Tuning a minibinder against a thioesterase domain-containing protein

The target was a thioesterase domain-containing protein from Pseudomonadota, possibly a single domain of it.

Target sequence: MQSPSREATLAQWIAQEQAMRERLASPGSLSLAEVSALSPAEFFDGIGNGELPSPPIGTLLDFIPIEWSAGHFVFQGTPDSRHYNPLGSVHGGYAATLLDSCMGCAIHTRLNKGQG

Starting minibinder: MARRRRRRSAVLRVRPLNPDDDKPQFAIEFSTNSSDKEEISKVALFAFRAAMRELREAARNGGGDDAEIEIAIPFEDDEELEELLRELEAE

Predicted structure:
Amino acid sequence: MQSPSREATLAQWIAQEQAMRERLASPGSLSLAEVSALSPAEFFDGIGNGELPSPPIGTLLDFIPIEWSAGHFVFQGTPDSRHYNPLGSVHGGYAATLLDSCMGCAIHTRLNKGQG
Amino acid sequence: MARRRRRRSAVLRVRPLNPDDDKPQFAIEFSTNSSDKEEISKVALFAFRAAMRELREAARNGGGDDAEIEIAIPFEDDEELEELLRELEAE
Repeated sequence: MQSPSREATLAQWIAQEQAMRERLASPGSLSLAEVSALSPAEFFDGIGNGELPSPPIGTLLDFIPIEWSAGHFVFQGTPDSRHYNPLGSVHGGYAATLLDSCMGCAIHTRLNKGQG
Repeated sequence: MARRRRRRSAVLRVRPLNPDDDKPQFAIEFSTNSSDKEEISKVALFAFRAAMRELREAARNGGGDDAEIEIAIPFEDDEELEELLRELEAE
């Protein structure tokens, strides 16, 4: 089976945004012990299904998880005027935060249960 | 069947979404076929630094909001990743 085209993949992620926003729970944090008690699949599926709290920074910056599997993670960001510099462009720190979050989550997908 | 070594790689992508919309949206994707946590941490660090460099360059040229970036990193081993990190920091 051929992989979807780039445009089809991007369209899929756009469509998934609305569904994900409806499922995500209120923001909150888990302790290291609580995270370590879950496999990566349990942890990210729990966030995506609304069974675990969403990461608070994602609420502040308006970015959401879209897709994940072992060694793979996608975030989608939707910045608005609250995230602009004084000249009306998206602040560079917005992108840096999403990059950091995406890569940290991708690393997490390769952890064993009990490693956090 | 011949035994084939799986090449390792990582890709970081920053992709604009809805480019005709009046609101910026974008997706950030990271993917790797490595299963070694230390390798993943190193290649992710390299990808992050390279992507931030490209984003800063795009911002200086006035195009940061619609920048499309792909950092594709084939690698063989940990030593190669360490060399890539040293070279990037020397820039």

Every structure and every verdict on binding here came from computation, and none from experiment.

The first mutant was P24W/A51M. In the binder, loop residue P24 rested against the target's V90, and A51, in the first helix, against its L99. The modelled interface deteriorated sharply, and the starting design remained the template, the best design so far. The binder could no longer be placed reliably. Both new side chains were bulkier, so crowding was plausible, but neither could be singled out.

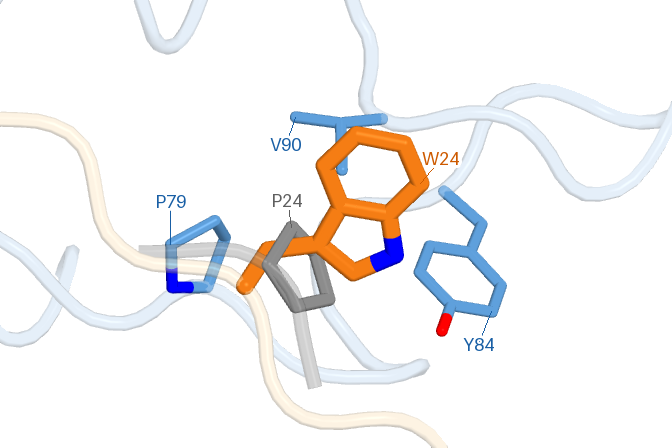
P24W near target residues P79, Y84 and V90, with the old side chain in gray, the new one in orange and the target's residues in blue. Here and below, any dashes link polar atoms that lie close in one sampled model; a bond that most other predictions lack is treated as absent in the text.

M52Y changed a residue in the same binder helix, where methionine lay against the target's A96 and L99. This mutant was strongly disfavored by the calculation and was dropped. No trustworthy complex emerged. Methionine can bend to fit a helical surface, and a rigid ring with a polar tip probably could not do the same here.

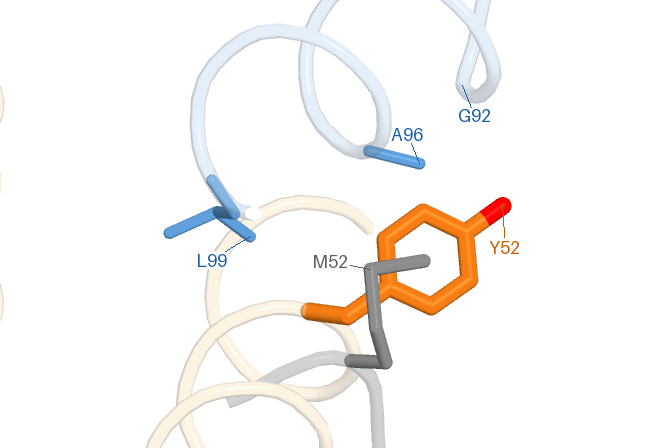
M52Y beside target residues G92, A96 and L99.

Next came L12Y/N33H. The binder's L12, on its first strand, also touched target L99, while N33, in a loop, only grazed target R110. The pair was expected to reduce affinity greatly, so the template stood. Again the binding arrangement was uncertain. Tyrosine may have been too large for the space near L99, though the histidine could also have been responsible.

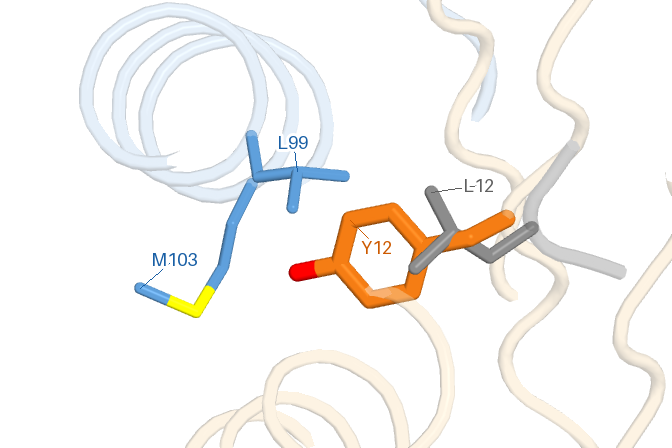
L12Y with target residues L99 and M103.

R15S/F30L altered two binder strands. R15 contacted the target's L10. F30, on the second strand, hydrogen-bonded through its backbone to target F73 and laid its ring against M103 and A106. The mutations were expected to hurt badly and were discarded. With no dependable model of the complex, the cause was open, but both shortened a contacting side chain and may have left nonpolar surface uncovered.

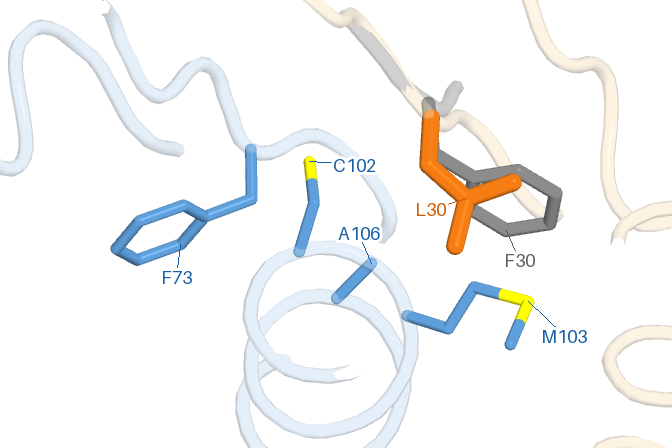
F30L among target residues F73, C102, M103 and A106.

In A27R, the mutation fell on the binder's second strand, at an alanine that touched the target's W13. The modelled interface improved, and this mutant became the template. Arginine kept W13, reached V74 and Q76, and hydrogen-bonded to Q16 and Q76, all on the target. The binder's R15 also settled against W13. The site apparently had room for a long side chain, with a stem to cover nonpolar surface and a tip to donate hydrogen bonds to glutamines.

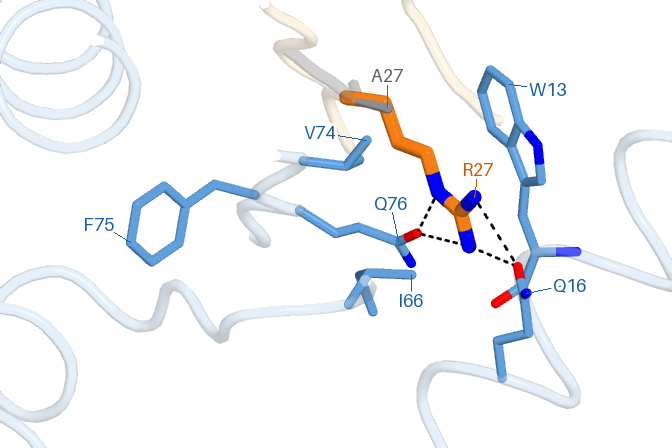
A27R with target residues W13, Q16, I66, V74, F75 and Q76.

D22G/I28V followed. The binder's loop residue D22 had no lasting contact with the target. Its neighbor on the second strand, I28, paired its backbone with target F75 and pointed toward L98, L99 and C102. The calculation favored this mutant, which took over as template. Valine kept all of those contacts, glycine remained uninvolved, and binder P24 now met target P79. The contacts did little to explain the gain. Valine might have fitted more comfortably, or glycine might have relaxed the loop.

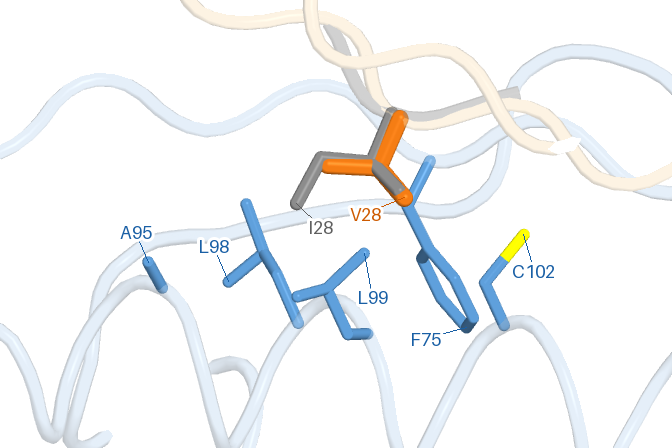
I28V facing target residues F75, A95, L98, L99 and C102.

The mutant T32I/D66N changed the end of the binder's second strand, where T32 touched target G71 and made backbone hydrogen bonds with G71 and R110. Binder D66 sat in a loop without a regular partner. The pair was expected to reduce affinity and was not kept. Isoleucine preserved threonine's contacts, asparagine found none, and the binder even added some around target L99 and M103. The contacts therefore offered no explanation for the setback.

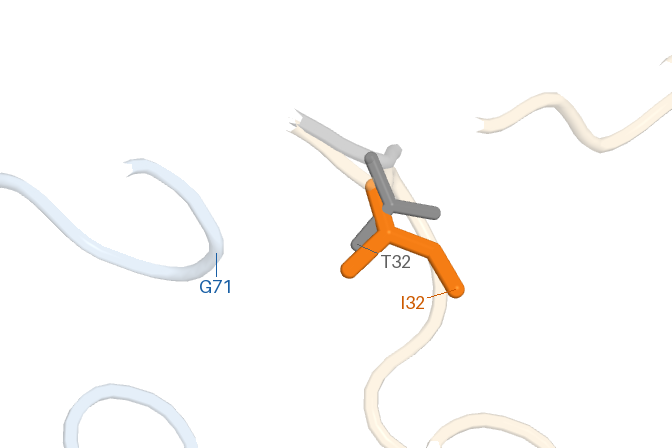
T32I next to target residue G71.

R4P/P24H involved two binder loops. R4 did not engage the target, and P24 leaned on its P79. The modelled interface was essentially unchanged, as was the template. Proline at position 4 stayed uninvolved, while histidine touched both P79 and V90. This position could evidently take a modest aromatic ring, although the extra contact brought no clear benefit.

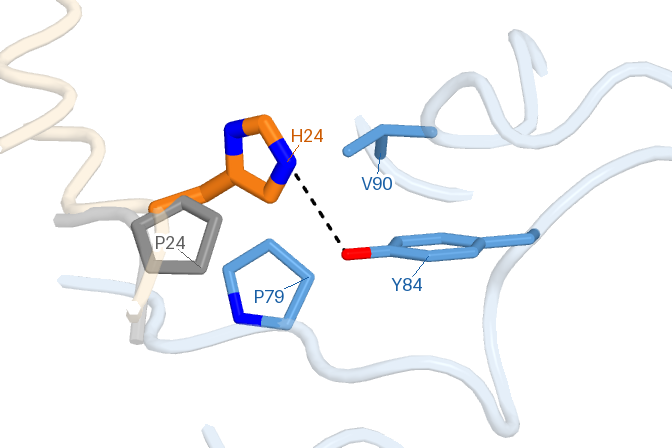
P24H near target residues P79, Y84 and V90.

Then came F30Y/I40M. In the current template, binder F30 paired its backbone with target F73 and touched A106, while I40, in the first helix, lay against the target's I107 and R110. These mutations were expected to enhance affinity, and both entered the template. Tyrosine kept the pairing and covered M103 as well as A106, and methionine retained isoleucine's partners. Elsewhere, binder K23 gained contact with target D80, and binder T32 stopped nestling against G71. A longer ring and a more flexible chain may have fitted this helical face better, but their contributions could not be separated.

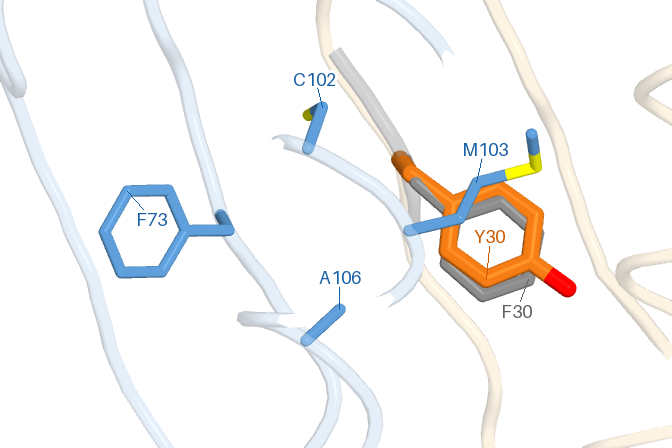
F30Y among target residues F73, C102, M103 and A106.

P24H/G64A returned to binder P24, which by now only brushed the target's G77, T78, P79 and Y84. Binder G64, in another loop, had no persistent partner. The calculation showed no real preference, and the template was retained. Histidine again reached P79 and V90, alanine stayed clear of the target, and binder F26 traded V90 for Y94 and L98. The loop region seemed to rearrange without net gain.

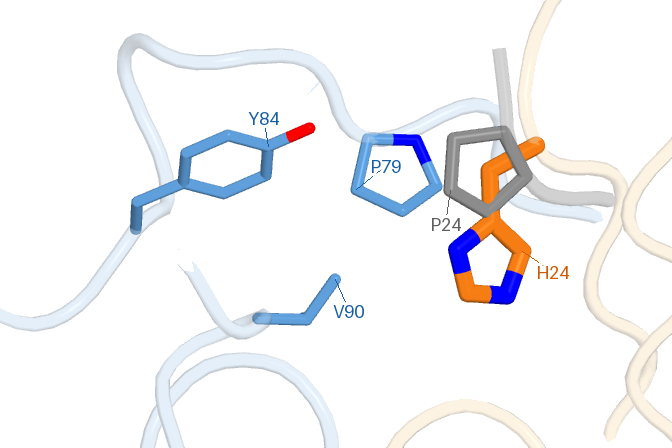
P24H with target residues P79, Y84 and V90.

K23R concerned a binder loop lysine that formed a salt bridge with target D62, hydrogen-bonded to the backbone of T78, and touched T78 and D80. It was expected neither to help nor to hurt, and lysine stayed. Arginine reproduced everything except the D80 contact. Either positively charged side chain appeared to suit this acidic patch.

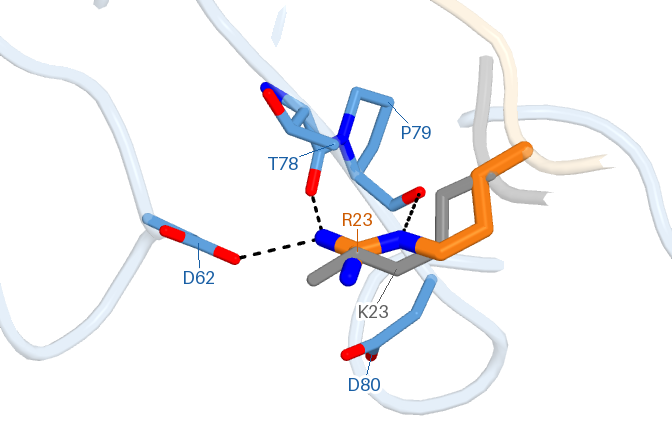
K23R with target residues D62, T78, P79 and D80.

In N18Q/S31K, the binder's loop residue N18 had been using its backbone to hydrogen-bond with target R6, and S31, on the second strand, had been hydrogen-bonding with target H72. Predicted affinity hardly moved, so neither mutation was adopted. Glutamine kept the backbone bond. Lysine lay against H72, which now hydrogen-bonded to binder E29. Binder K23 gained a salt bridge to target D80, but binder R27 and V28 loosened against Q76 and L99, respectively. Gains and losses may have cancelled.

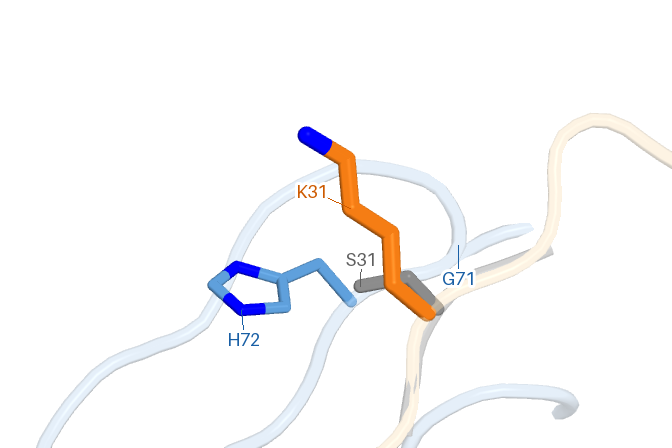
S31K beside target residues G71 and H72.

F26M replaced a second-strand binder residue that paired its backbone with target G77 and set its ring against P79 and V90. The modelled interface held about level, and the template kept phenylalanine. Methionine preserved the pairing but turned to L98, while binder K23 and D65 lost some contact with target D80 and V90, respectively. An aromatic ring seemed dispensable when another hydrophobic side chain took its place.

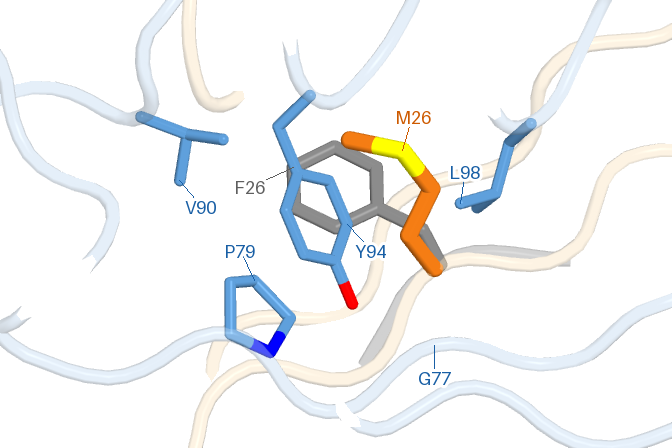
F26M with target residues G77, P79, V90, Y94 and L98.

V14I/S34G combined a first-strand binder valine that just skimmed target L99 with a loop serine whose backbone hydrogen-bonded to target R110. This mutant was disfavored by the calculation and set aside. Isoleucine met L99 more fully, glycine kept the backbone bond, and binder T32 regained its packing with target G71. Those contacts did not account for the result. A floppier loop or crowding by isoleucine was conceivable.

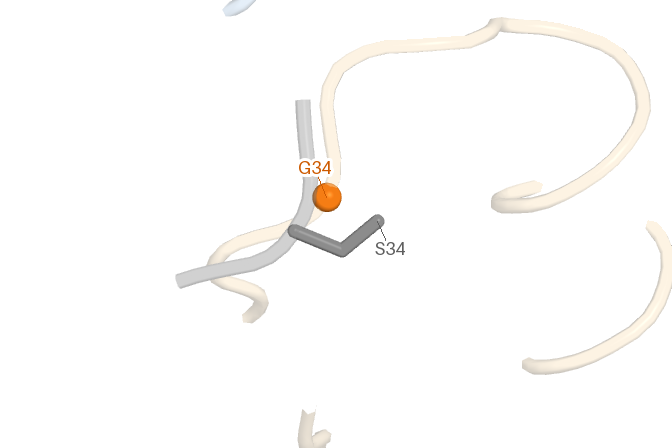
S34G, with no target residue close enough to be drawn.

L17F/F26M paired the methionine substitution with a mutation on the binder's first strand, where L17 contacted R6, T9, L10 and W13 of a target helix. Binder F26 still lay by P79 and V90. Little change in affinity was expected, and the template carried on. Methionine again moved to L98, and the new phenylalanine kept its predecessor's partners except T9. The binder's N18 lost its bond to R6, and K23 its contact with D80. The larger ring seemed to be accommodated without adding anything.

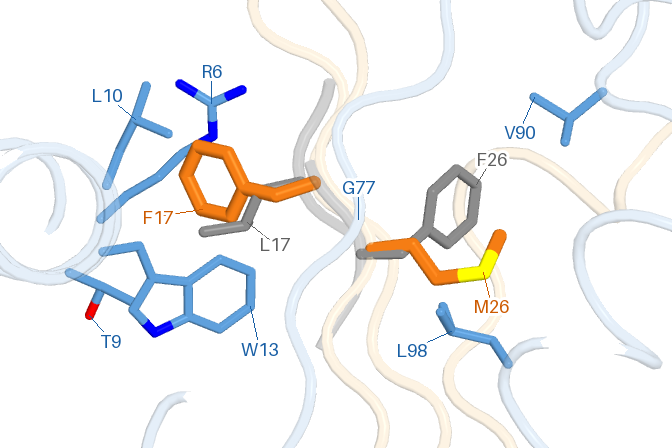
F26M and L17F with target residues R6, T9, L10, W13, G77, V90 and L98.

V28Q/S35T revisited binder V28, paired with target F75 and seated against L98, L99 and C102. Binder S35, in a loop, made only glancing contact with target R110. The modelled interface deteriorated, and the mutant was left behind. Glutamine kept the pairing and hydrogen-bonded to the backbone of L99 but lost C102, while threonine settled against R110. Binder P24 and Q25 gained contacts, whereas L17 and N18 pulled away from target R6. Burying a polar amide in a hydrophobic pocket probably cost more than the new bond repaid, although threonine's part was unknown.

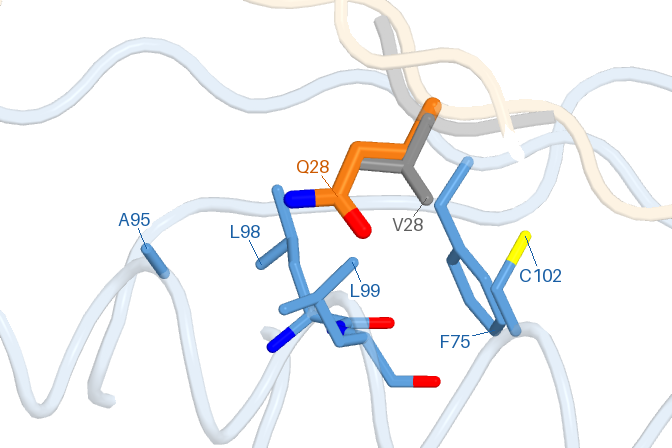
V28Q facing target residues F75, A95, L98, L99 and C102.

S34K/L55E changed binder S34, with its backbone bond to target R110, and binder L55, a first-helix residue at the fringe of the target's A95 and L99. The pair was expected to hurt severely and was rejected. No credible placement of the binder remained. Lysine near an arginine might have been repelled, and glutamate might have disturbed a hydrophobic edge or the binder's own core.

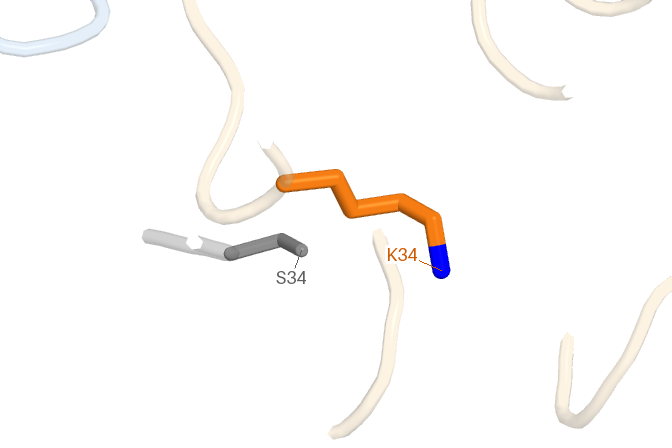
S34K, with no target residue near enough to appear.

The best design overall was thus D22G/A27R/I28V/F30Y/I40M. The calculation favored it by a wide margin over the start, and its interface was modelled with confidence.

Final minibinder: MARRRRRRSAVLRVRPLNPDDGKPQFRVEYSTNSSDKEEMSKVALFAFRAAMRELREAARNGGGDDAEIEIAIPFEDDEELEELLRELEAE

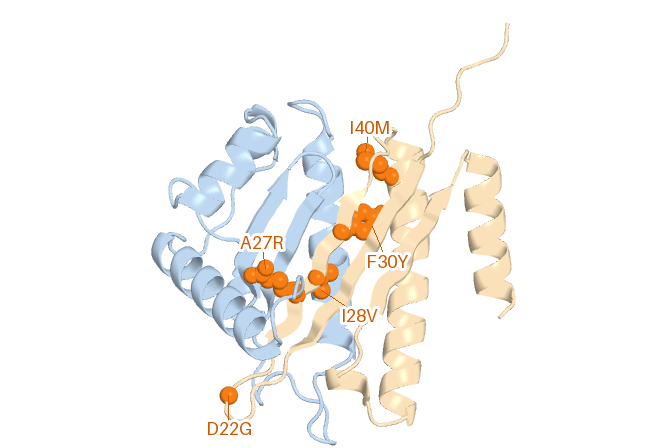
The whole final complex, with the target in pale blue, the binder in pale orange and the side chains that differ from the start as orange spheres.

For this target, the predictions favored a binder strand whose backbone at positions 26, 28, 30 and 32 paired with the target's G77, F75, F73 and G71. On one face of that strand, they preferred arginine at 27, reaching target W13, Q16 and Q76, the only gain traced to a single mutation. On the other, they favored a compact hydrophobic residue at 28, a large aromatic at 30 over target M103 and A106, and phenylalanine or methionine at 26. Binder L12, M40, A44, F48 and M52 completed a nonpolar cover over the target helix from A96 to R110. At the edges, lysine or arginine suited binder position 23 near target D62, and leucine or phenylalanine suited position 17 near W13.

The predictions argued most directly against tyrosine at binder position 52. Paired mutations also cautioned against extra bulk near target L99, a polar residue at binder position 28, a smaller one at 30, and disturbing positions 32 to 34 near target R110. Added contacts alone were a poor guide, since several disfavored mutants made new ones.